# Substitutions in a minibinder against SecB

The target was the bacterial preprotein translocase subunit SecB.

Target sequence: MKNAKLQKAIDTLQIQDVYLRDCLSRCVGDFDPKYCDDYSQLTVQYLHVVKQSVVMEREGDGRLLRVFVDTGARWVDLTESDEECSVRAMIEASFVAEYRVTGELDQTCIDEFSLKNASYHIWPYWRELLTNQCTRMHLPRLMLPAVQLAHNRHENLSEPMDVDQSVI

Starting binder: NDDDDDSFENVPLPDVDGFSPQLWFDEKLKKYILKVREFSVELSKNVTYEEIMKAAKKLAEKVKANQ

Modelled complex:
Amino acid sequence: MKNAKLQKAIDTLQIQDVYLRDCLSRCVGDFDPKYCDDYSQLTVQYLHVVKQSVVMEREGDGRLLRVFVDTGARWVDLTESDEECSVRAMIEASFVAEYRVTGELDQTCIDEFSLKNASYHIWPYWRELLTNQCTRMHLPRLMLPAVQLAHNRHENLSEPMDVDQSVI
Amino acid sequence: NDDDDDSFENVPLPDVDGFSPQLWFDEKLKKYILKVREFSVELSKNVTYEEIMKAAKKLAEKVKANQ
């Protein structure tokens, strides 16, 4: 079944910008990536969250949808029992994706697009930032997973009940 | 198992009681770690949005109680 809410948003929203709002790259304590011989005890954890979307009214220029997405990667020592003491390095970034709204959209269409498509648009920027920061910090290069659009959790804001049809 | 790539799905995660939750995913363990300030909890990869928000609220209450 084609997602009509998402398609309506795709037809109505035109990407205008993707930009970095905040960035944090840090080695924790005395961890030294350049001279670390063995990453086998470290695992990588990823952050990817849509925090909010806001429609901004602009005088003489129509409406702008702004979607705020947090991304990150961190190296964690699983042999350490205290989570705060287990993080060895982190790279976090907050992005904004901006879209001109060219027609009528209700909030449910906006939410569907924000959860499913905005991340697709920010992903190349996150991938470049992450690769660049890993190189500069002598951290191992990370291969990001593909953004999965077809399997995002379906959510109906007007009817937040479980769908009884077959799921993919 | 049609959710193999869902480990990186977008999750709406608004602020709770003025705190900003973070939801990390561990690729090795295939589990989420939900963090609010200094408190965290592990969640299964099959966790629902309602369970995430309920857990975030509990962690926010711990932060407030520790102030």

All structures and binding effects here were computed rather than measured, and may be mistaken.

## 1. F8L+Y49Q

F8L changed a binder loop and Y49Q its first helix. The starting design had no reliable pose, so neither old residue had assignable contacts.

The pair was predicted to strengthen binding greatly and became the best design so far. Leu8 packed against target Pro145, while Gln49 made no lasting contact. Leucine may have fitted there better than phenylalanine, but neither substitution was tested alone.

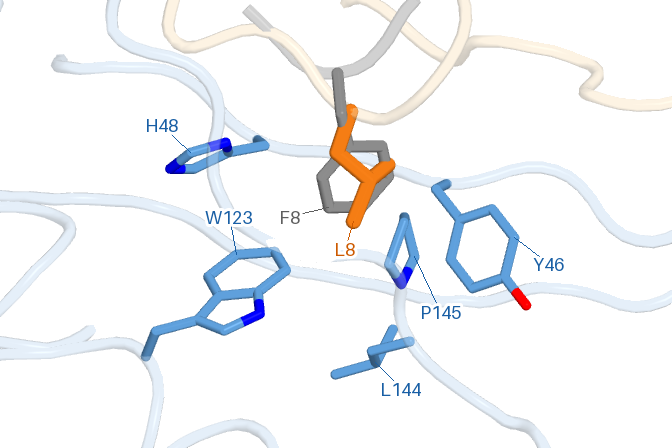
F8L near target Tyr46, Trp123 and Pro145, with the old side chain gray, the new one orange and target residues blue. Dashes in these pictures mark polar contacts in a single prediction; the description keeps to bonds found in a majority of the models.

## 2. D4L+D26L

Binder Asp4, in a loop, grazed target Gln148. Asp26, in the binder's first strand, packed against and hydrogen-bonded to target Thr43 and Gln45.

These substitutions were predicted to disfavor complex formation strongly and were dropped. No reliable pose remained. Leucine's side chain cannot form hydrogen bonds, making position 26 the likelier cause.

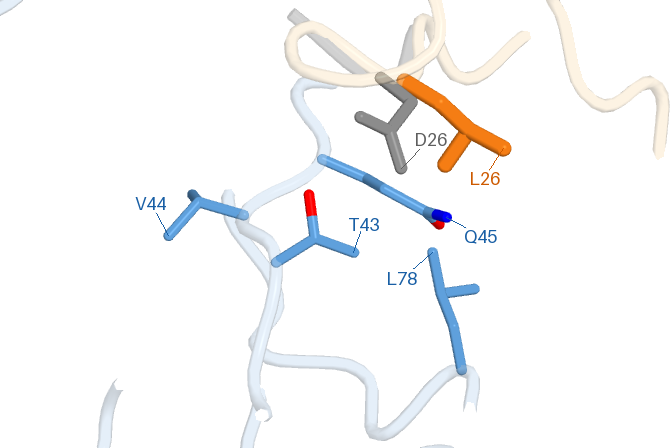
D26L laid onto the earlier pose, beside target Thr43 and Gln45.

## 3. L8D+S40E

Binder Leu8 rested on target Pro145, and Ser40, in the binder's third strand, lightly touched target Glu83.

In this binder, the pair reduced predicted binding and was not kept. Glu40 formed a salt bridge with target Arg74, but Asp8 only brushed target Arg153, and the shifted pose lost the backbone bond between binder Val11 and target Val50. The salt bridge apparently could not repay these losses.

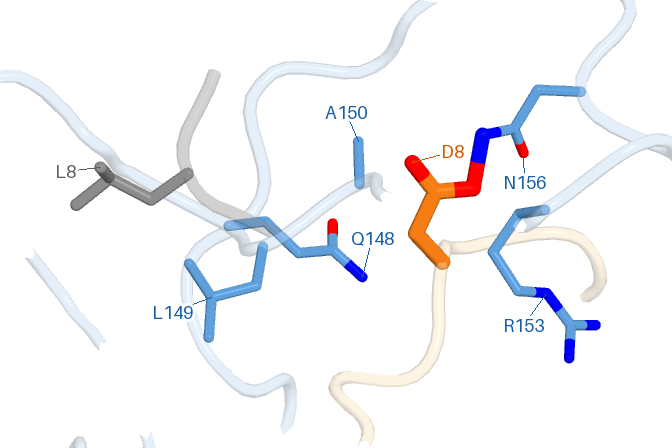
L8D near target Gln148 and Arg153, with the old binder laid onto the new pose.

## 4. D2L+K28D

Both positions lay in binder loops. Asp2 skimmed target Leu157, and Lys28 skimmed target Ser40 and Thr43.

After these substitutions, the binder was expected to bind far more loosely, and the variant was discarded. It had no dependable pose, which such faint contacts did little to explain.

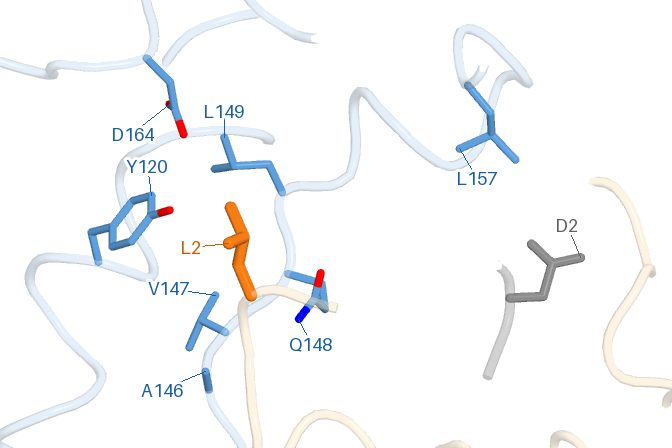
D2L laid onto the earlier pose, near target Gln148 and Leu157.

## 5. E9L+D17G

Binder Glu9 hydrogen-bonded through its backbone to target His48. Asp17, also in a binder loop, had no stable contact.

The prediction was weaker binding, so neither substitution advanced. Leu9 kept the bond and Gly17 remained uninvolved, but the pose moved. New backbone pairings joined binder Leu8 to target Ala146 and binder Glu27 to target Val44, while binder Val11 and Gln22 lost their bonds to target Val50 and Glu92. The lost bonds may have mattered more.

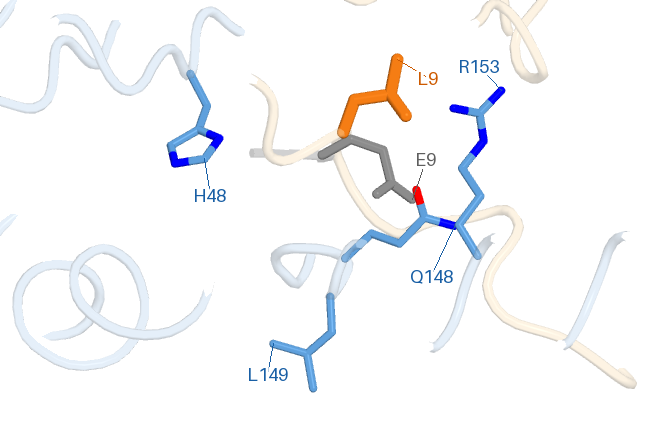
E9L near target His48, Gln148 and Arg153.

## 6. D5M+I33M

Binder Asp5, in a loop, had no steady partner. Ile33, in the binder's second strand, just reached target Gln45 and Arg74.

The methionines were modelled as strongly disfavoring the complex and were dropped. No credible pose emerged. Losing a β-branched residue, which suits strands, could have unsettled the binder, though the contacts gave no explanation.

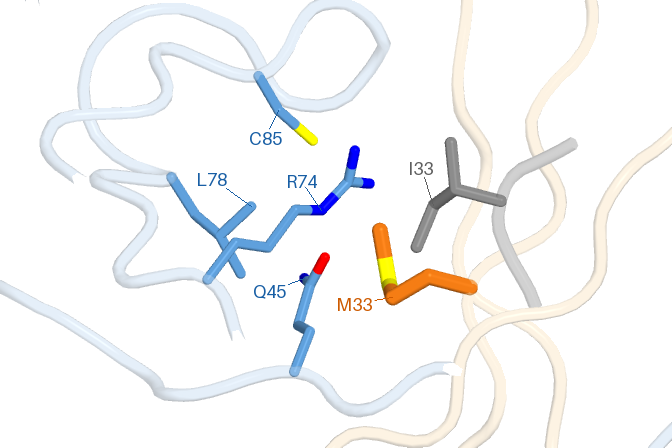
I33M near target Gln45 and Arg74.

## 7. I33L+K45E

Binder Ile33 lay at the edge of target Gln45 and Arg74, and binder Lys45, in a loop, grazed target Arg153.

Here the pair sharply reduced computed binding and was set aside. The pose again became uncertain. Leucine, like methionine, lacks β-branching, but the charge reversal at position 45 could also have been responsible.

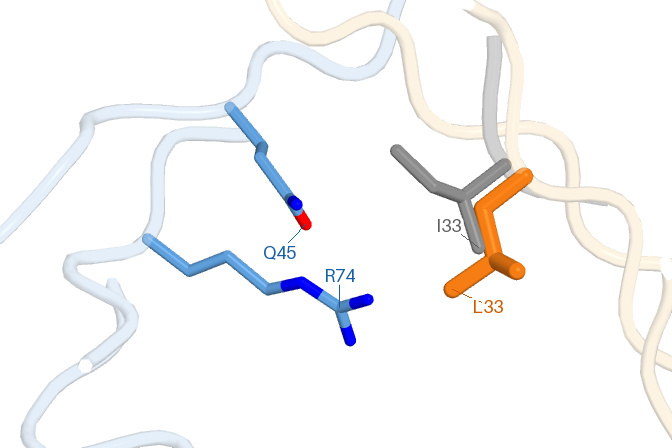
I33L beside target Gln45 and Arg74.

## 8. N10V+P12I

Binder Asn10 packed on target His48 and hydrogen-bonded to target Ser119 and the backbone of Leu115. Pro12, in the same binder loop, rested on target Leu115.

With these substitutions, the binder was expected to bind tighter, and it became the best design so far. Val10 packed on target His48, Val49 and Leu115, and Ile12 on target Val50, Asp111 and Leu115. As the pose adjusted, binder Val11 gained target Val49 and binder Leu29 left target Leu78. Wider nonpolar packing across the target's strand and helix probably outweighed the lost hydrogen bonds.

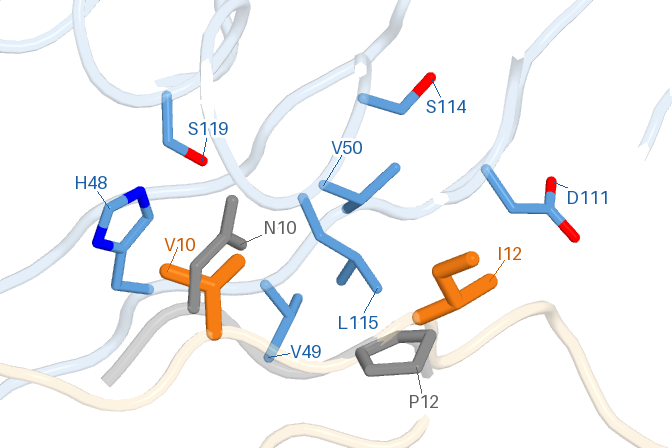
N10V and P12I among target His48, Val49, Val50, Asp111 and Leu115.

## 9. E27V+K35V

Binder Glu27, in a loop, paired its backbone with target Val44 and packed on target Tyr46. Lys35, in the binder's second strand, sat near the like charge of target Arg74.

The pair was predicted to strengthen binding and was carried forward as the best design so far. Val27 kept both contacts and added packing on target Val44, while Val35 only brushed target Arg74 and Glu83. Extra nonpolar contact, relief of repulsion, or both could account for the gain.

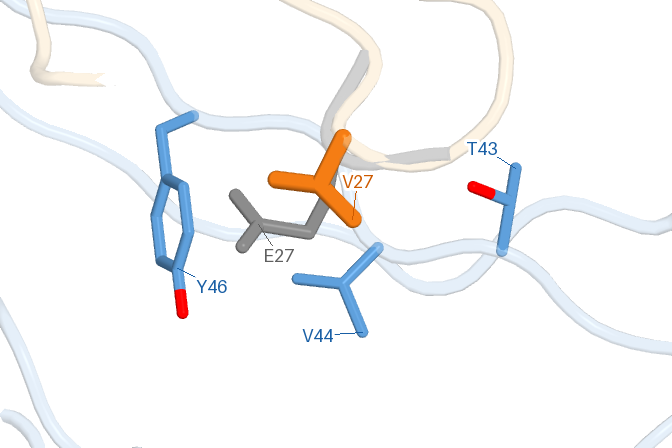
E27V against target Val44 and Tyr46.

## 10. L13Q+K28Q

Binder Leu13, in a loop, packed on target Val49 and bonded through its backbone to target Val50 and Lys51. Binder Lys28 by now hydrogen-bonded to the backbone of target Ser40 and Leu42 and packed on target Thr43.

The glutamines were predicted to disfavor the complex heavily and were not retained. Gln13 held no lasting contact, and Gln28 kept only the packing. Leucine's hydrophobic contact had probably helped hold its backbone in place, although both positions lost bonds.

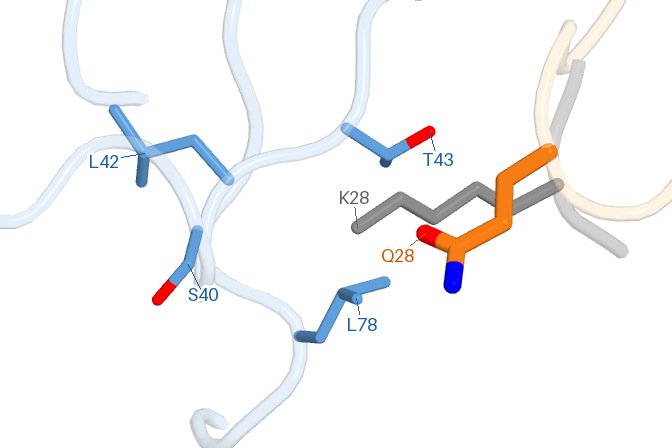
K28Q near target Ser40, Leu42 and Thr43.

## 11. L13F+D15I

Binder Leu13 lay along target Val49, Val50 and Lys51, and Asp15, in the same binder loop, formed a salt bridge with that lysine.

In this binder, the pair greatly reduced predicted binding and was dropped. Phe13 still packed on target Val49 but lost the backbone bonds, and Ile15 had no steady partner. The pose shifted, also separating binder Pro21 and Gln22 from their bonding partners, target Lys51 and Glu92. A bulky ring and a missing charge plausibly combined to loosen this stretch.

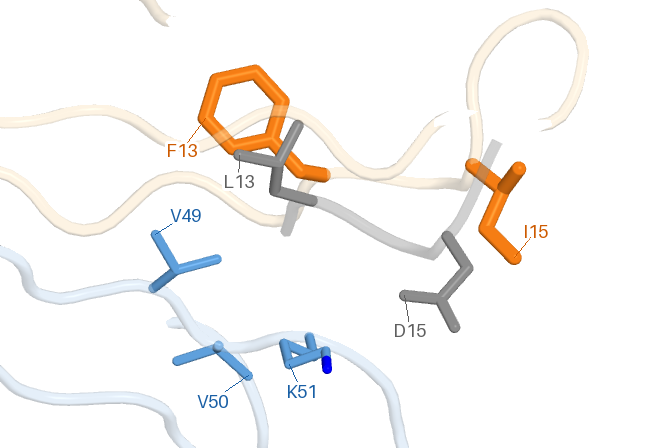
L13F and D15I near target Val49, Val50 and Lys51.

## 12. L8Q+L13K

At this stage binder Leu8 packed on target Tyr46 and Trp123, while binder Leu13 covered target Val49 and bonded to Val50 and Lys51.

After these substitutions, modelled binding was far looser, and the best design so far stood. Gln8 merely grazed target Lys116, and Lys13 had no stable contact. In the shifted pose, binder Val11 traded its backbone bond with target Val50 for packing, and binder Ile12 left target Val50 and Asp111. Both sites seemed ill suited to polar side chains.

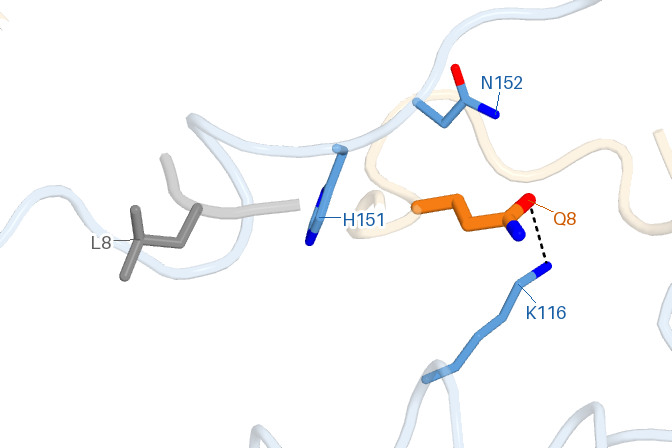
L8Q near target Lys116, His151 and Asn152, with the old binder laid onto the new pose.

## 13. D15E+D26K

Binder Asp15 paired with the charge of target Lys51, and binder Asp26 hydrogen-bonded to target Thr43 and Gln45.

The forecast was much weaker binding, and the variant was discarded. No trustworthy pose was found. Glutamate preserved the charge at position 15, so suspicion fell mainly on Lys26, whose side chain, like leucine's, could not accept hydrogen bonds as aspartate could.

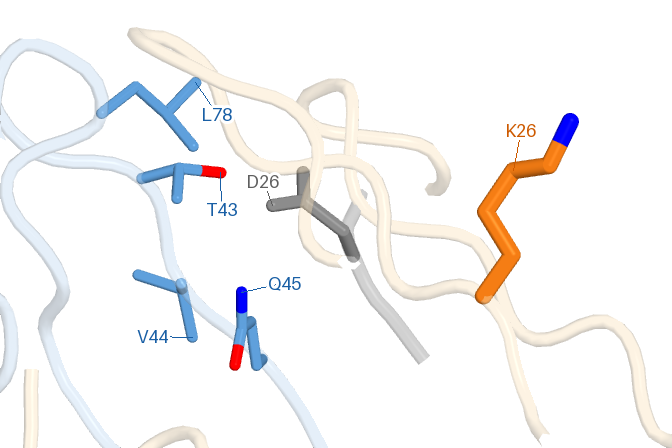
D26K laid onto the earlier pose, beside target Thr43 and Gln45.

## 14. S7T+T48N

Binder Ser7 lightly touched target Pro145, and binder Thr48 had no consistent contact. Both lay in loops.

The pair was predicted to leave complex formation essentially unaffected and was not adopted. Thr7 still grazed target Pro145 and Asn48 stayed uninvolved, as might be expected of mild changes at the periphery.

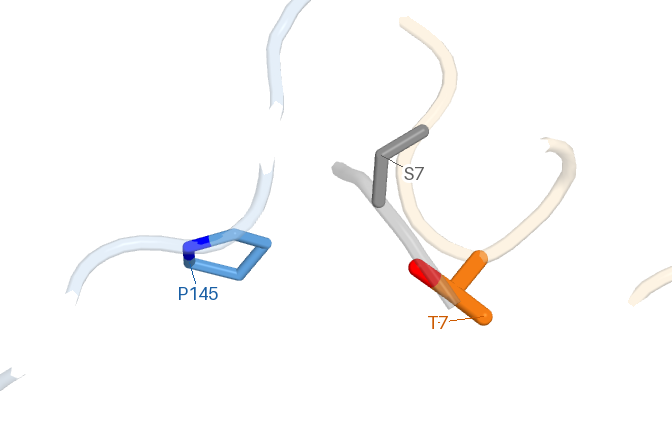
S7T beside target Pro145.

## 15. V10H+P21I

Binder Val10 packed on target His48 and Leu115. Pro21, in a binder loop, hydrogen-bonded through its backbone to target Lys51.

Here the substitutions cut computed binding sharply and were dropped. His10 packed on target Leu115 and Ala150 but left His48. Ile21 kept its backbone bond, yet the pose moved and binder Ser20 lost its bond to target Lys51. Histidine may have been too large or polar, or proline's rigidity may have organized its loop.

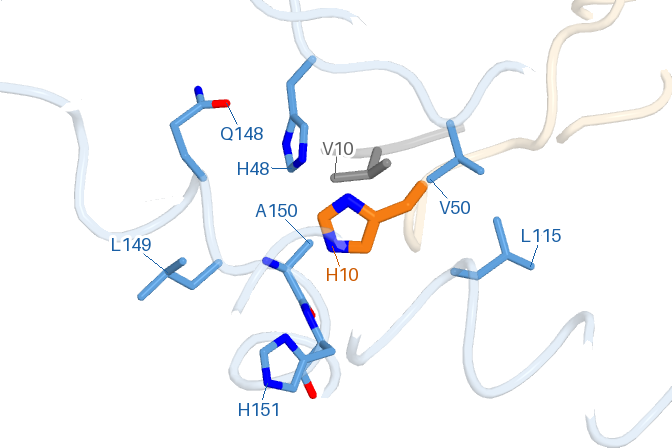
V10H near target His48, Leu115 and Ala150.

## 16. L23M+W24I

Both positions lay in the binder's first strand. Leu23 skimmed target Tyr46 through Val49, while Trp24 packed across target Gln45, Tyr46, Leu47, Gly72, Ala73, Arg74 and Glu92.

With this pair, the binder was expected to bind far more loosely, and neither substitution was kept. The pose could no longer be assigned. The likelier cause was that isoleucine could not cover the surface spanned by tryptophan's broad ring.

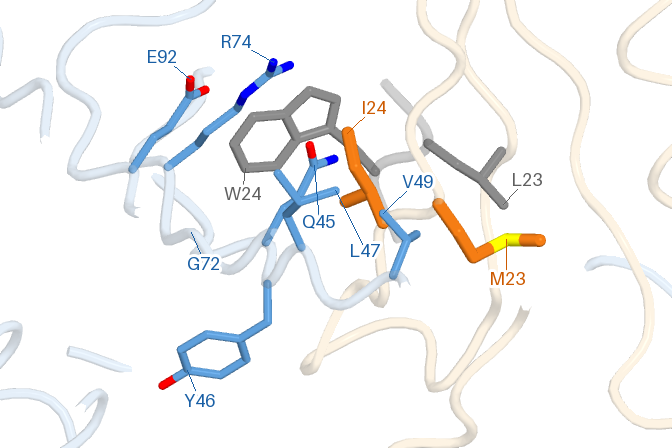
W24I and L23M near target Tyr46, Leu47, Arg74 and Glu92.

## 17. L13I+V27E

Binder Leu13 packed on target Val49 and bonded to target Val50 and Lys51. Binder Val27 paired its backbone with target Val44 and packed on that residue and Tyr46.

The pair was predicted to weaken binding and was not carried forward. Ile13 retained leucine's contacts, but Glu27 lost the packing on target Val44. In the shifted pose, binder Lys28 lost its bond to target Leu42, while binder Ser40 gained one to target Glu83. This suggested a preference for valine at position 27, without clearing Ile13.

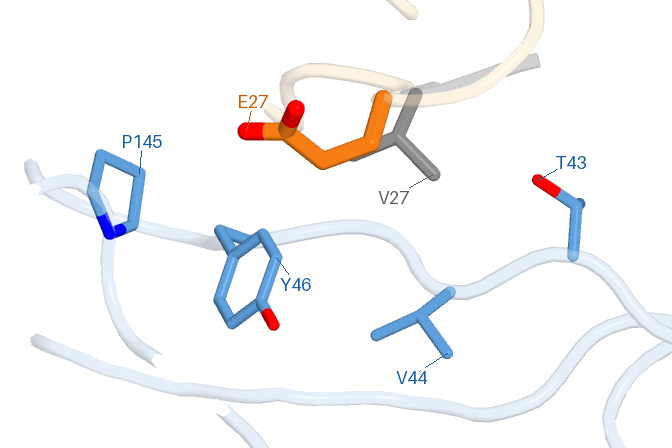
V27E beside target Val44 and Tyr46.

## 18. S7G+I33V

Binder Ser7 grazed target Pro145, and binder Ile33 grazed target Gln45, Arg74 and Glu83.

These substitutions were expected to leave complex formation about the same, so the best design so far stayed. Gly7 still brushed target Pro145, and Val33 target Gln45 and Arg74. Tolerance of valine fitted a preference for β-branching at position 33, though the methionine and leucine variants had carried other substitutions.

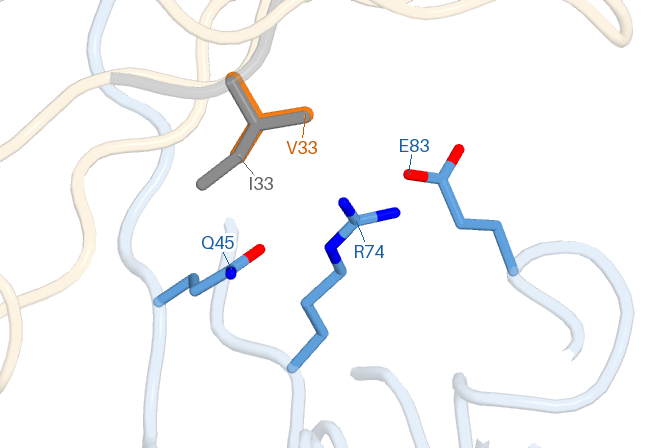
I33V near target Gln45, Arg74 and Glu83.

## The resulting design

The best design overall was variant 9, carrying F8L+N10V+P12I+E27V+K35V+Y49Q. It had a well-defined modelled interface and was predicted to bind far better than the starting binder.

Final binder: NDDDDDSLEVVILPDVDGFSPQLWFDVKLKKYILVVREFSVELSKNVTQEEIMKAAKKLAEKVKANQ

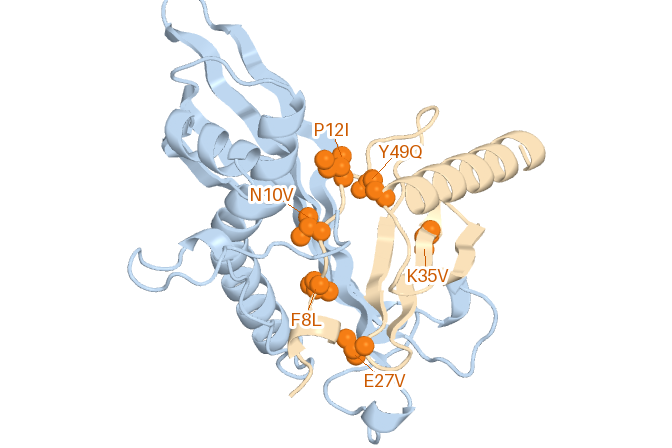
The final complex, with the target pale blue, the binder pale orange and side chains differing from the start as orange spheres.

## What the predictions favored

The predictions favored a binder that followed the target strand from Thr43 to Lys51, with backbone bonds from binder Val27, Phe25, Val11 and Leu13 to target Val44, Tyr46 and Val50. Aliphatic side chains accompanied those bonds: binder Leu8 on target Tyr46 and Trp123, binder Val10 and Ile12 against target Leu115, binder Leu13 on target Val49, and binder Val27 on target Val44 and Tyr46. Binder Trp24 supplied broad aromatic packing across the target's strands.

The favored polar contacts were binder Asp26 with target Thr43 and Gln45, binder Lys28 with the backbone of target Ser40 and Leu42, binder Gln22 with target Glu92, and binder Asp15, Ser20 and Pro21 around target Lys51.

Because substitutions came in pairs, individual preferences remained inferences. The predictions argued against polar residues at binder positions 8, 10 and 13, an aromatic ring at 13, shrinking Trp24, replacing Asp26, losing β-branching at 33, and placing positive charge beside target Arg74.